# Side-chain changes in an antibody Fv designed against an ArnR1-like protein

The target is an ArnR1-like winged helix-turn-helix domain-containing protein from the TACK group.

Target sequence: MPVLRTLLGAHFRILKRLEKAGEDGVVASELIPSREARELVLGMLSSDGLIKRRKKFRGERVFITKKGLILLKSMGEEIVS

Starting Fv, with VH and VL each numbered sequentially: VH: QVQLVQSGAEVKKPGASVKVSCKASGYTFDDYFIHWVRQAPGQGLEWMGYINPFTGATKYNEKFRGKATMTSDTSASTAYMELSSLRSDDTAVYYCARKEGGLSPFAYWGQGTTVTVSS VL: DIVMTQSPSTLSASVGDRVTITCKASQDIFEFLAWYQQKPGKAPKLLISDASSLQSGVPSRFSGSGSGTEFTLTISSLQPDDFATYFCQQYLFSPYTFGQGTKLEIK

Structure prediction before any mutation:
């Protein structure tokens, strides 16, 4: 999907960072410092099922889903080949 | 109900290897990471690392890098940890464990596998 | 690495006593601390998550408190079944680290 690939360029880097973080996840404000950009981007990724957001007392952590990992793998294979 | 059932006790000589298994049931195996925790006799608990069964990606506590190798087999719903070049100070109980999710403690534990290394 | 330090290492008490175990973290871990109970020959059992949230099926005489760097586990009225070793553990960041343990001996 050319349009999906283009739209996910910056989102690809976010998903890669979340993949590297594994079960630690990434603090949402460290991932995307701007509150407005953070809510837009994480909202889109979450609604597409690519991430899971977990809010606890003192912060929000973001984790990649199985669907997000599948997308990363397919994009990585397409880029290489 | 979530269960983690580990392989039985092992007695090994220095220099040998051992592979401990952890068979999971009661949930979709590759939806959750499997962690490994060590407890030497009379000692506390040490986190050794984890594997993501979906990707095969691992993370090791630096202390155990090169000593432990974590793998999994989704078709068997089983995680493995291999300890190489065993020494007497590798004598311990080794647990597999699972979290409910990220930023949570270990809610589920295997029964433990005792590995004894003696000459 | 985040170092978790428990005190005391060993605690002797009588049935009915109120006991308190302390856990200190080397840096701010907010509320991301768990308490486990371990009996001889058995795996650890999760008692408390998020410093104070009691796990289902755990007797109400167990309670936890604290945040930041100092945490306590309290048993309000010690029972014979409470003879065990107790560990705290942080899960804010890997490597996930445990306190050295507190052995609770019943007189």
């Amino acid at each position: 999907m050319p349009v999906l690939r283009t739209l996910l360029g910056a989102h690809f880097r976010i998903l890669k960072r979340l993949e590297k973080a594994g079960e630690d996840g990434v603090v949402a404000s460290e991932l995307i410092p701007s509150r407005e950009a953070r809510e837009l981007v994480l909202g889109m990724l979450s609604s597409d099922g690519l991430i899971k957001r977990r809010k606890k007392f003192r912060g929000e952590r973001v984790f990649i889903t199985k669907k997000g990992l599948i997308l990363l793998k397919s994009m990585g294979e397409e880029i290489v080949s | 109900q979530v269960q983690l059932v580990q392989s039985g006790a092992e007695v090994k000589k220095p220099g040998a290897s051992v592979k401990v298994s952890c068979k999971a049931s009661g949930y979709t195996f590759d939806d959750y990471f499997i962690h490994w925790v060590r407890q030497a006799p009379g000692q506390g608990l040490e986190w050794m690392g984890y594997i993501n069964p979906f990707t095969g990606a691992t993370k090791y506590n630096e202390k155990f890098r090169g000593k432990a190798t974590m793998t999994s087999d989704t078709s068997a719903s089983t995680a493995y940890m291999e300890l190489s070049s065993l020494r007497s100070d590798d004598t311990a109980v080794y647990y597999c464990a699972r979290k409910e999710g990220g930023l949570s403690p270990f809610a589920y534990w295997g029964q433990g596998t005792t590995v004894t290394v003696s000459s | 690495d985040i170092v978790m330090t428990q005190s005391p290492s060993t605690l002797s008490a009588s049935v009915g006593d109120r006991v308190t175990i302390t856990c200190k973290a080397s840096q701010d871990i907010f509320e991301f601390l768990a308490w486990y109970q371990q009996k001889p020959g058995k795996a650890p059992k999760l008692l408390i998550s998020d410093a104070s949230s009691l796990q289902s099926g755990v007797p109400s005489r167990f309670s936890g408190s604290g945040s930041g760097t100092e945490f306590t586990l309290t048993i309000s009225s010690l029972q014979p079944d409470d003879f065990a070793t107790y560990f705290c553990q942080q899960y804010l960041f890997s490597p996930y680290t445990f306190g050295q343990g507190t052995k609770l001996e019943i007189k």

All structures and shifts in binding described here are computational predictions, and none has been checked by experiment.

## 1. VL F30D

Given VL F30D, the model expects improved binding. In the starting design, this CDR-L1 phenylalanine only rests against target R58. Aspartate keeps that contact and adds a salt bridge to the arginine and a hydrogen bond to its backbone, so a polar group probably suits this basic loop better than a ring. In CDR-H3, VH L103 gains packing against target R54 and F63, while VH G102 loses its backbone hydrogen bond to R54. This variant becomes the working design.

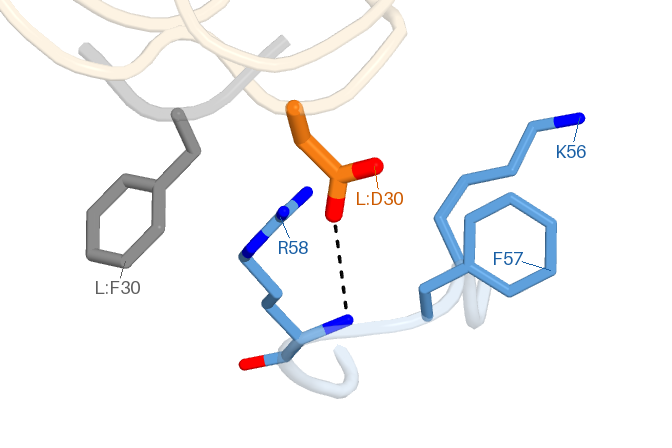
VL F30D beside target K56, F57 and R58, with the old side chain in gray, the new one in orange and target residues in blue. Throughout, dashed lines are the polar contacts of just the one model drawn; some don't hold up in repeat predictions, and the text doesn't count them.

## 2. VH F33Y and VL F93R

When introduced together, VH F33Y and VL F93R improve predicted binding. The CDR-H1 tyrosine lies against target G22 and E23 just as the phenylalanine does, and VH Y50 gains contact with E23. In CDR-L3, VL position 93 exchanges a marginal contact with target R61 for one with D24. Arginine may suit that acidic neighbor, but the contacts do not clearly explain the gain. Both changes are carried forward.

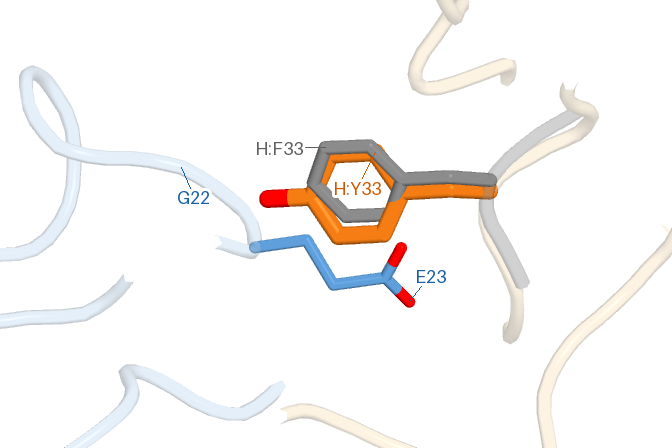
VH F33Y with target G22 and E23.

## 3. VH D30T and VH S104T

The variant carrying VH D30T and VH S104T is predicted to bind about as well as the working design. In CDR-H1, the salt bridge from VH D30 to target K66 becomes a hydrogen bond, which suggests that a neutral polar partner can serve here. Serine and threonine at VH position 104 both only graze target R54. Neither change is kept.

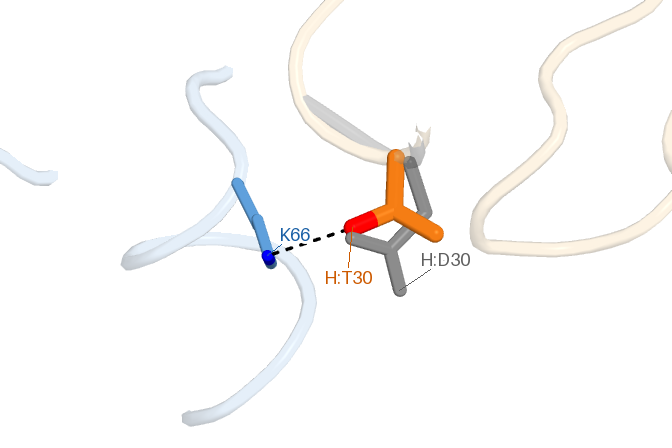
VH D30T with target K66.

## 4. VH K99R and VL D30Y

Against the working design, VH K99R with VL D30Y is computed to bind more weakly. The CDR-H3 arginine forms a salt bridge and a backbone hydrogen bond with target E23, which the lysine hardly reaches. The tyrosine, however, retains only packing against target R58, giving up the backbone hydrogen bond and the contact with F57. VL E31 also loses its salt bridge to target K56. The CDR-L1 losses plausibly outweigh the gain, although the two changes are not separated. Both are dropped.

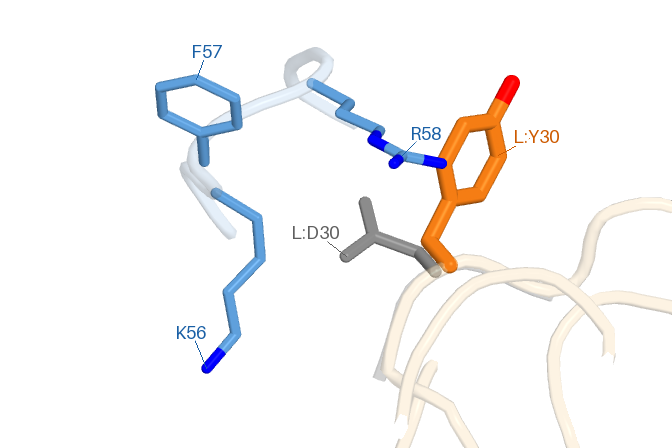
VL D30Y with target K56, F57 and R58.

## 5. VL E31L and VL F32R

In this binder, VL E31L and VL F32R do not appreciably alter predicted binding. Leucine preserves the contact with target F57 but cannot replace the glutamate's salt bridge to K56, while arginine lies against K56 as the phenylalanine does. Target R54 loses its contacts with VH L103 and VL D50 but regains a backbone hydrogen bond with VH G102, perhaps in partial compensation. The working design stands.

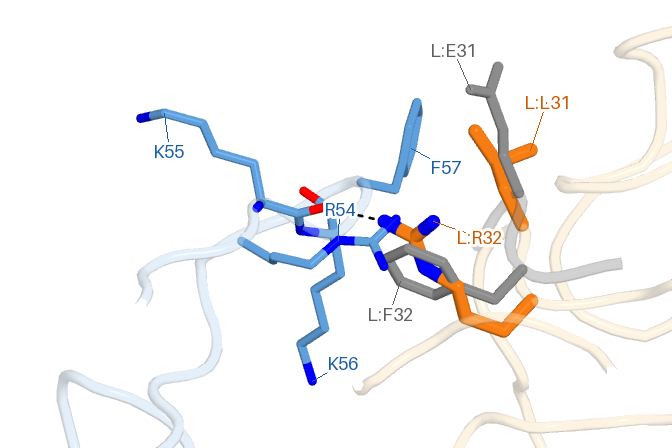
VL E31L and VL F32R with target R54, K55, K56 and F57.

## 6. VH L103Q and VL R93K

With VH L103Q and VL R93K, the model expects diminished binding. The CDR-H3 leucine sits against the target strand residues R54, R61 and F63. Glutamine keeps the backbone hydrogen bond to R54 but packs only against R61 and F63. Lysine at VL position 93, like arginine, scarcely meets target D24. The likelier cause is therefore a polar amide on a surface that suits a hydrophobic side chain. Neither change is retained.

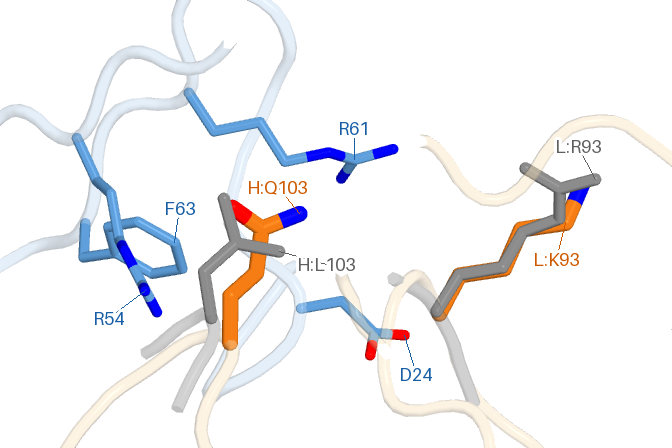
VH L103Q and VL R93K with target D24, R54, R61 and F63.

## 7. VL D50E

Introduced alone, VL D50E has essentially no effect on modelled binding. Either acid at this CDR-L2 position forms salt bridges with target R54 and K56. Glutamate loses packing against K56, while VH G102 gains a backbone hydrogen bond to R54. The flexible basic partners appear to accommodate both lengths. Aspartate stays.

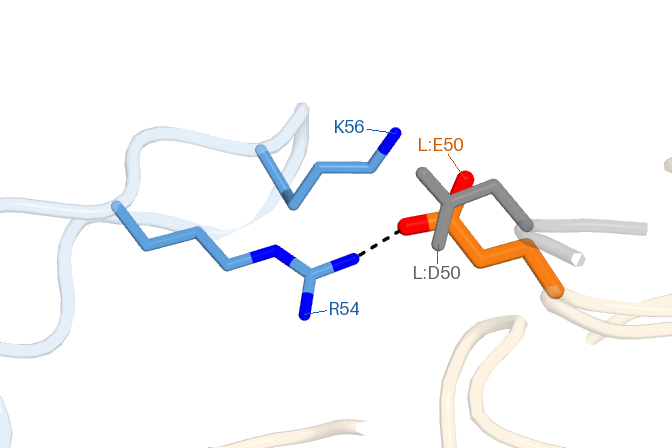
VL D50E with target R54 and K56.

## 8. VL D30E

As a variant of the working design, VL D30E is predicted to be a similarly effective binder. Glutamate still lies against target R58 but loses the backbone hydrogen bond and the contact with F57, and VL E31 no longer pairs with target K56. Design 4 shares these losses, so they alone seem insufficient to weaken binding; keeping a polar, acidic group near R58 may offset them. The change is not adopted.

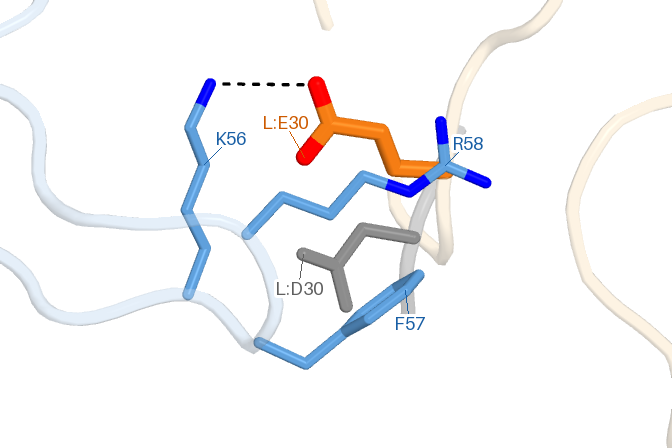
VL D30E with target K56, F57 and R58.

## 9. VH G101E and VL E31D

Relative to the working design, VH G101E with VL E31D gives weaker predicted binding. The shorter acid at VL position 31 keeps the salt bridge to target K56 but packs against that lysine instead of F57. VH position 101 stays peripheral, brushing target R54 instead of E23. Target E23 gains a salt bridge with VH K99 and loses packing with VH Y50. Lost aromatic contacts or the loss of a flexible CDR-H3 glycine could be responsible. Both changes are discarded.

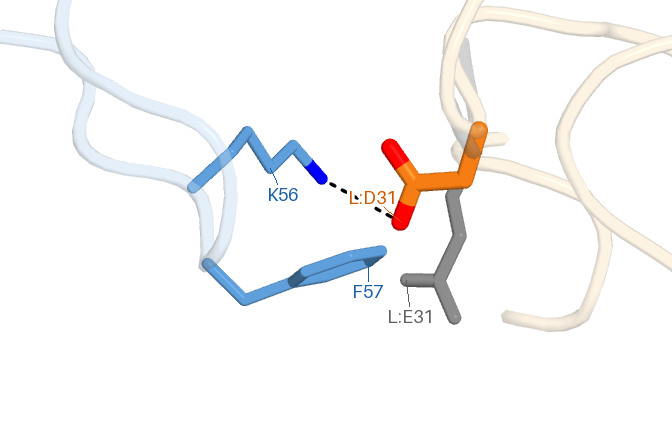
VL E31D with target K56 and F57.

## 10. VL F32N and VL L92Y

In this binder, VL F32N and VL L92Y boost predicted binding. In CDR-L1, asparagine replaces ring packing against target K56 with a hydrogen bond. In CDR-L3, tyrosine lies against target R61 and makes a backbone hydrogen bond with it, where leucine has little contact. VH L103 gains packing and a backbone hydrogen bond with target K56, and VH G102 bonds to R54. Together these additions appear to outweigh two lost salt bridges, from VL E31 to K56 and from VL D50 to R54. Both changes enter the working design.

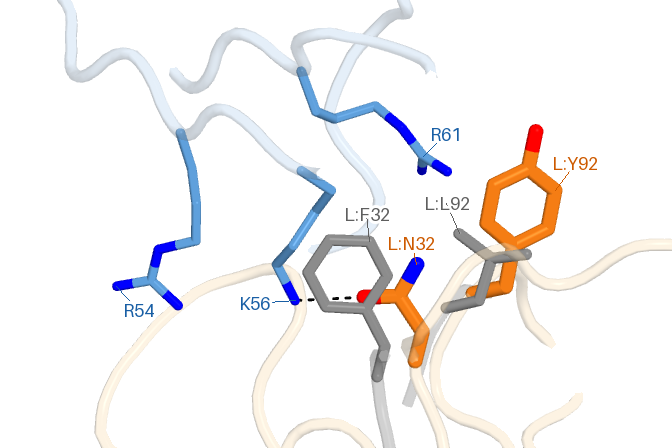
VL F32N and VL L92Y with target R54, K56 and R61.

## 11. VH T28Y and VL Y96R

Given VH T28Y and VL Y96R, the model expects greatly diminished binding. VH position 28 goes from a glancing contact with target K66 to no stable contact. In CDR-L3, arginine turns the tyrosine's hydrogen bond to target D24 into a salt bridge, and VH K99 pairs with target E23. However, the backbone hydrogen bonds from VL S94 to D24 and from VH G102 to target R54 disappear, as does VL E31 packing against target K56. Arginine may disturb the fit around D24 despite its complementary charge, though it is not tested alone. Neither change is kept.

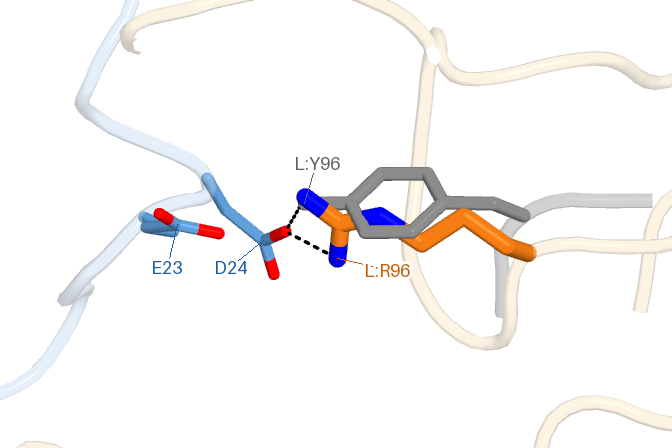
VL Y96R with target E23 and D24.

## 12. VH Y33F

When introduced into the working design, the reversion VH Y33F leaves predicted binding about the same. Both rings cover target G22 and E23, so the hydroxyl seems dispensable. This hints that VL F93R matters more in design 2, although the background now differs. Tyrosine remains.

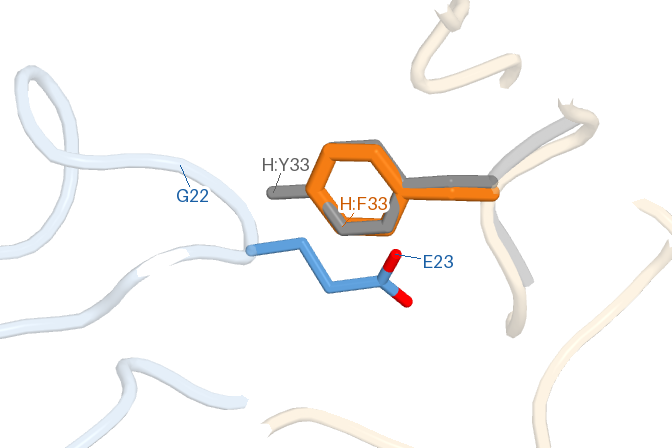
VH Y33F with target G22 and E23.

## 13. VH Y33L and VL D50E

The variant with VH Y33L and VL D50E is predicted to be a weaker binder. Leucine touches target E23 but no longer G22. The hydrogen bond from VH H35 to E23 gives way to packing, and VH L103 loses its backbone hydrogen bond to target K56. New salt bridges, from VL E50 to target R54 and from VH K99 to E23, apparently do not compensate. Because VL D50E alone is neutral in design 7, removal of the ring is the likelier cause. Both changes are set aside.

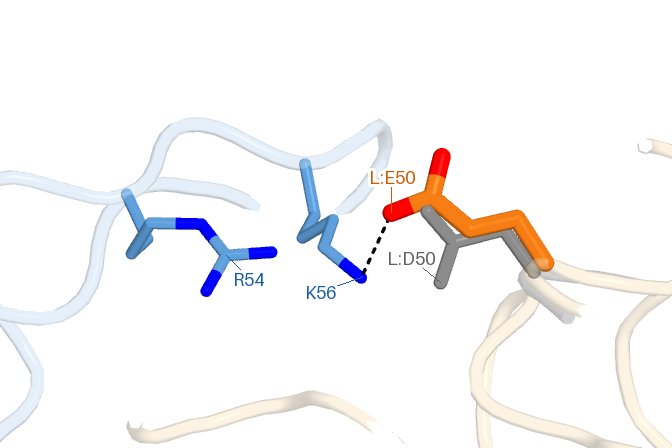
VL D50E with target R54 and K56.

## 14. VH D31N and VL D30N

Compared with the working design, VH D31N with VL D30N is roughly equivalent in computed binding. Each amide replaces a salt bridge with a hydrogen bond, to target K66 and R58 respectively. VL N30 still bonds to the R58 backbone but loses its contacts with target F57, and VH L103 loses contact with target F63. Hydrogen bonding without a formal charge thus seems adequate at both sites. The aspartates are retained.

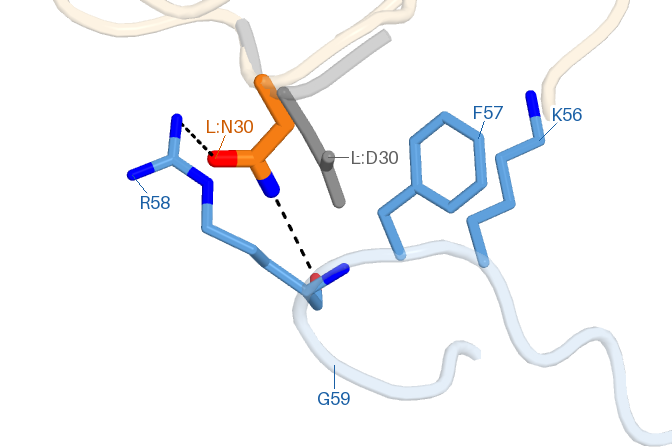
VL D30N with target K56, F57, R58 and G59.

## 15. VH F54V

In this binder, VH F54V does not noticeably alter predicted binding. The CDR-H2 phenylalanine lies against the target helix residues K66, L69 and I70. Valine reaches only the first two, while VH K99 gains contact with target E23. A smaller hydrophobic side chain appears sufficient, but the working design keeps phenylalanine.

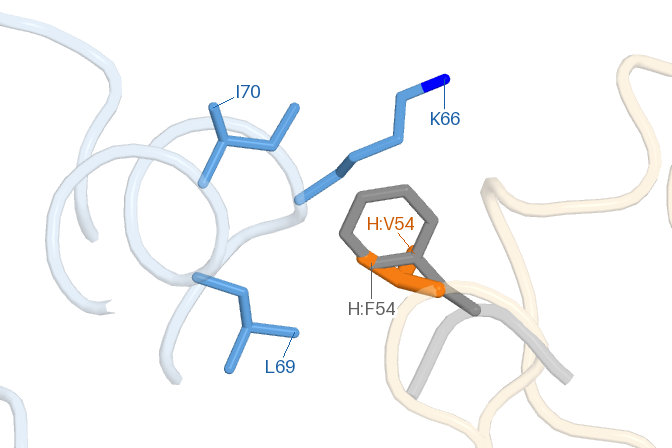
VH F54V with target K66, L69 and I70.

## 16. VL Y92F and VL R93K

With VL Y92F and VL R93K, the model expects essentially unaltered binding. Phenylalanine keeps the backbone hydrogen bond to target R61 without the tyrosine's packing, and lysine, like arginine, only skims target D24. Tolerance of lysine here supports VH L103Q as the probable liability in design 6. Neither change is carried forward.

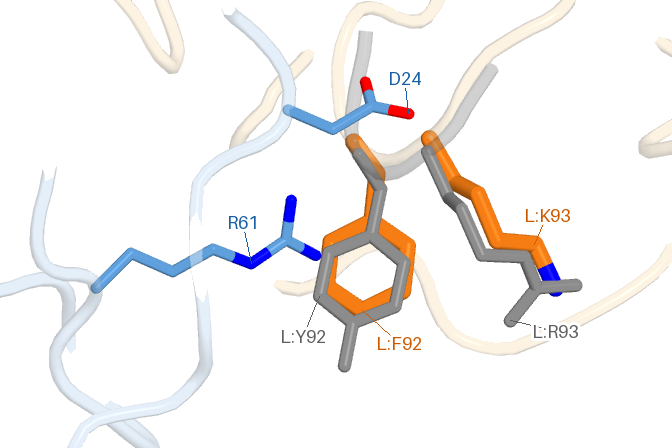
VL Y92F and VL R93K with target D24 and R61.

## Final design and target preferences

Design 10 is the best overall, combining VH F33Y with VL F30D, F32N, L92Y and F93R. It is predicted to bind far better than the starting Fv, and its interface is modelled with confidence.

Final sequence: VH: QVQLVQSGAEVKKPGASVKVSCKASGYTFDDYYIHWVRQAPGQGLEWMGYINPFTGATKYNEKFRGKATMTSDTSASTAYMELSSLRSDDTAVYYCARKEGGLSPFAYWGQGTTVTVSS VL: DIVMTQSPSTLSASVGDRVTITCKASQDIDENLAWYQQKPGKAPKLLISDASSLQSGVPSRFSGSGSGTEFTLTISSLQPDDFATYFCQQYYRSPYTFGQGTKLEIK

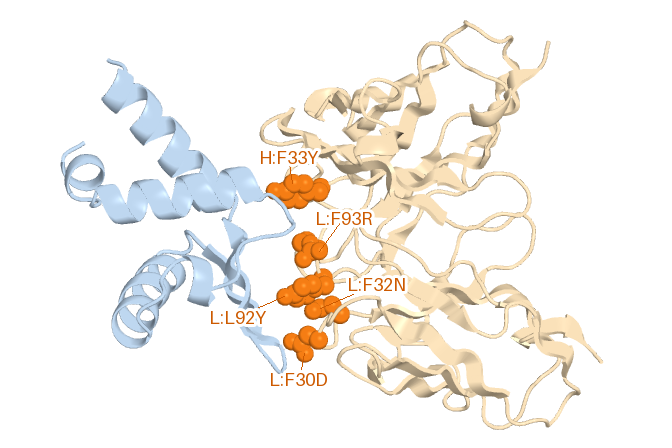
The final complex, with the target in pale blue, the binder in pale orange and side chains that differ from the start as orange spheres.

Along the target's basic stretch from R54 to R61, the predictions favor acidic or neutral polar partners: aspartate, glutamate or asparagine at VL 30, and either acid at VL 50. They also favor asparagine at VL 32 together with an aromatic residue at VL 92, and leucine at VH 103 against the strands.

At the target loop from G22 to D24, the favored arrangement has an aromatic ring at VH 33, hydrogen bonds from VH H35, VH Y50, VL S94 and VL Y96, a salt bridge from VH K59, and a basic residue nearby at VL 93. The target helix appears more permissive, accepting a neutral polar residue in place of either acid at VH 30 or 31, and phenylalanine or valine at VH 54.

The predictions argue against a ring at VL 30. On the evidence of paired changes, they also disfavor glutamine at VH 103, leucine at VH 33, VH G101E with VL E31D and, most strongly, VL Y96R with VH T28Y. An added salt bridge is a poor guide by itself: every design that gains one to target E23 loses other contacts and is predicted to bind more weakly.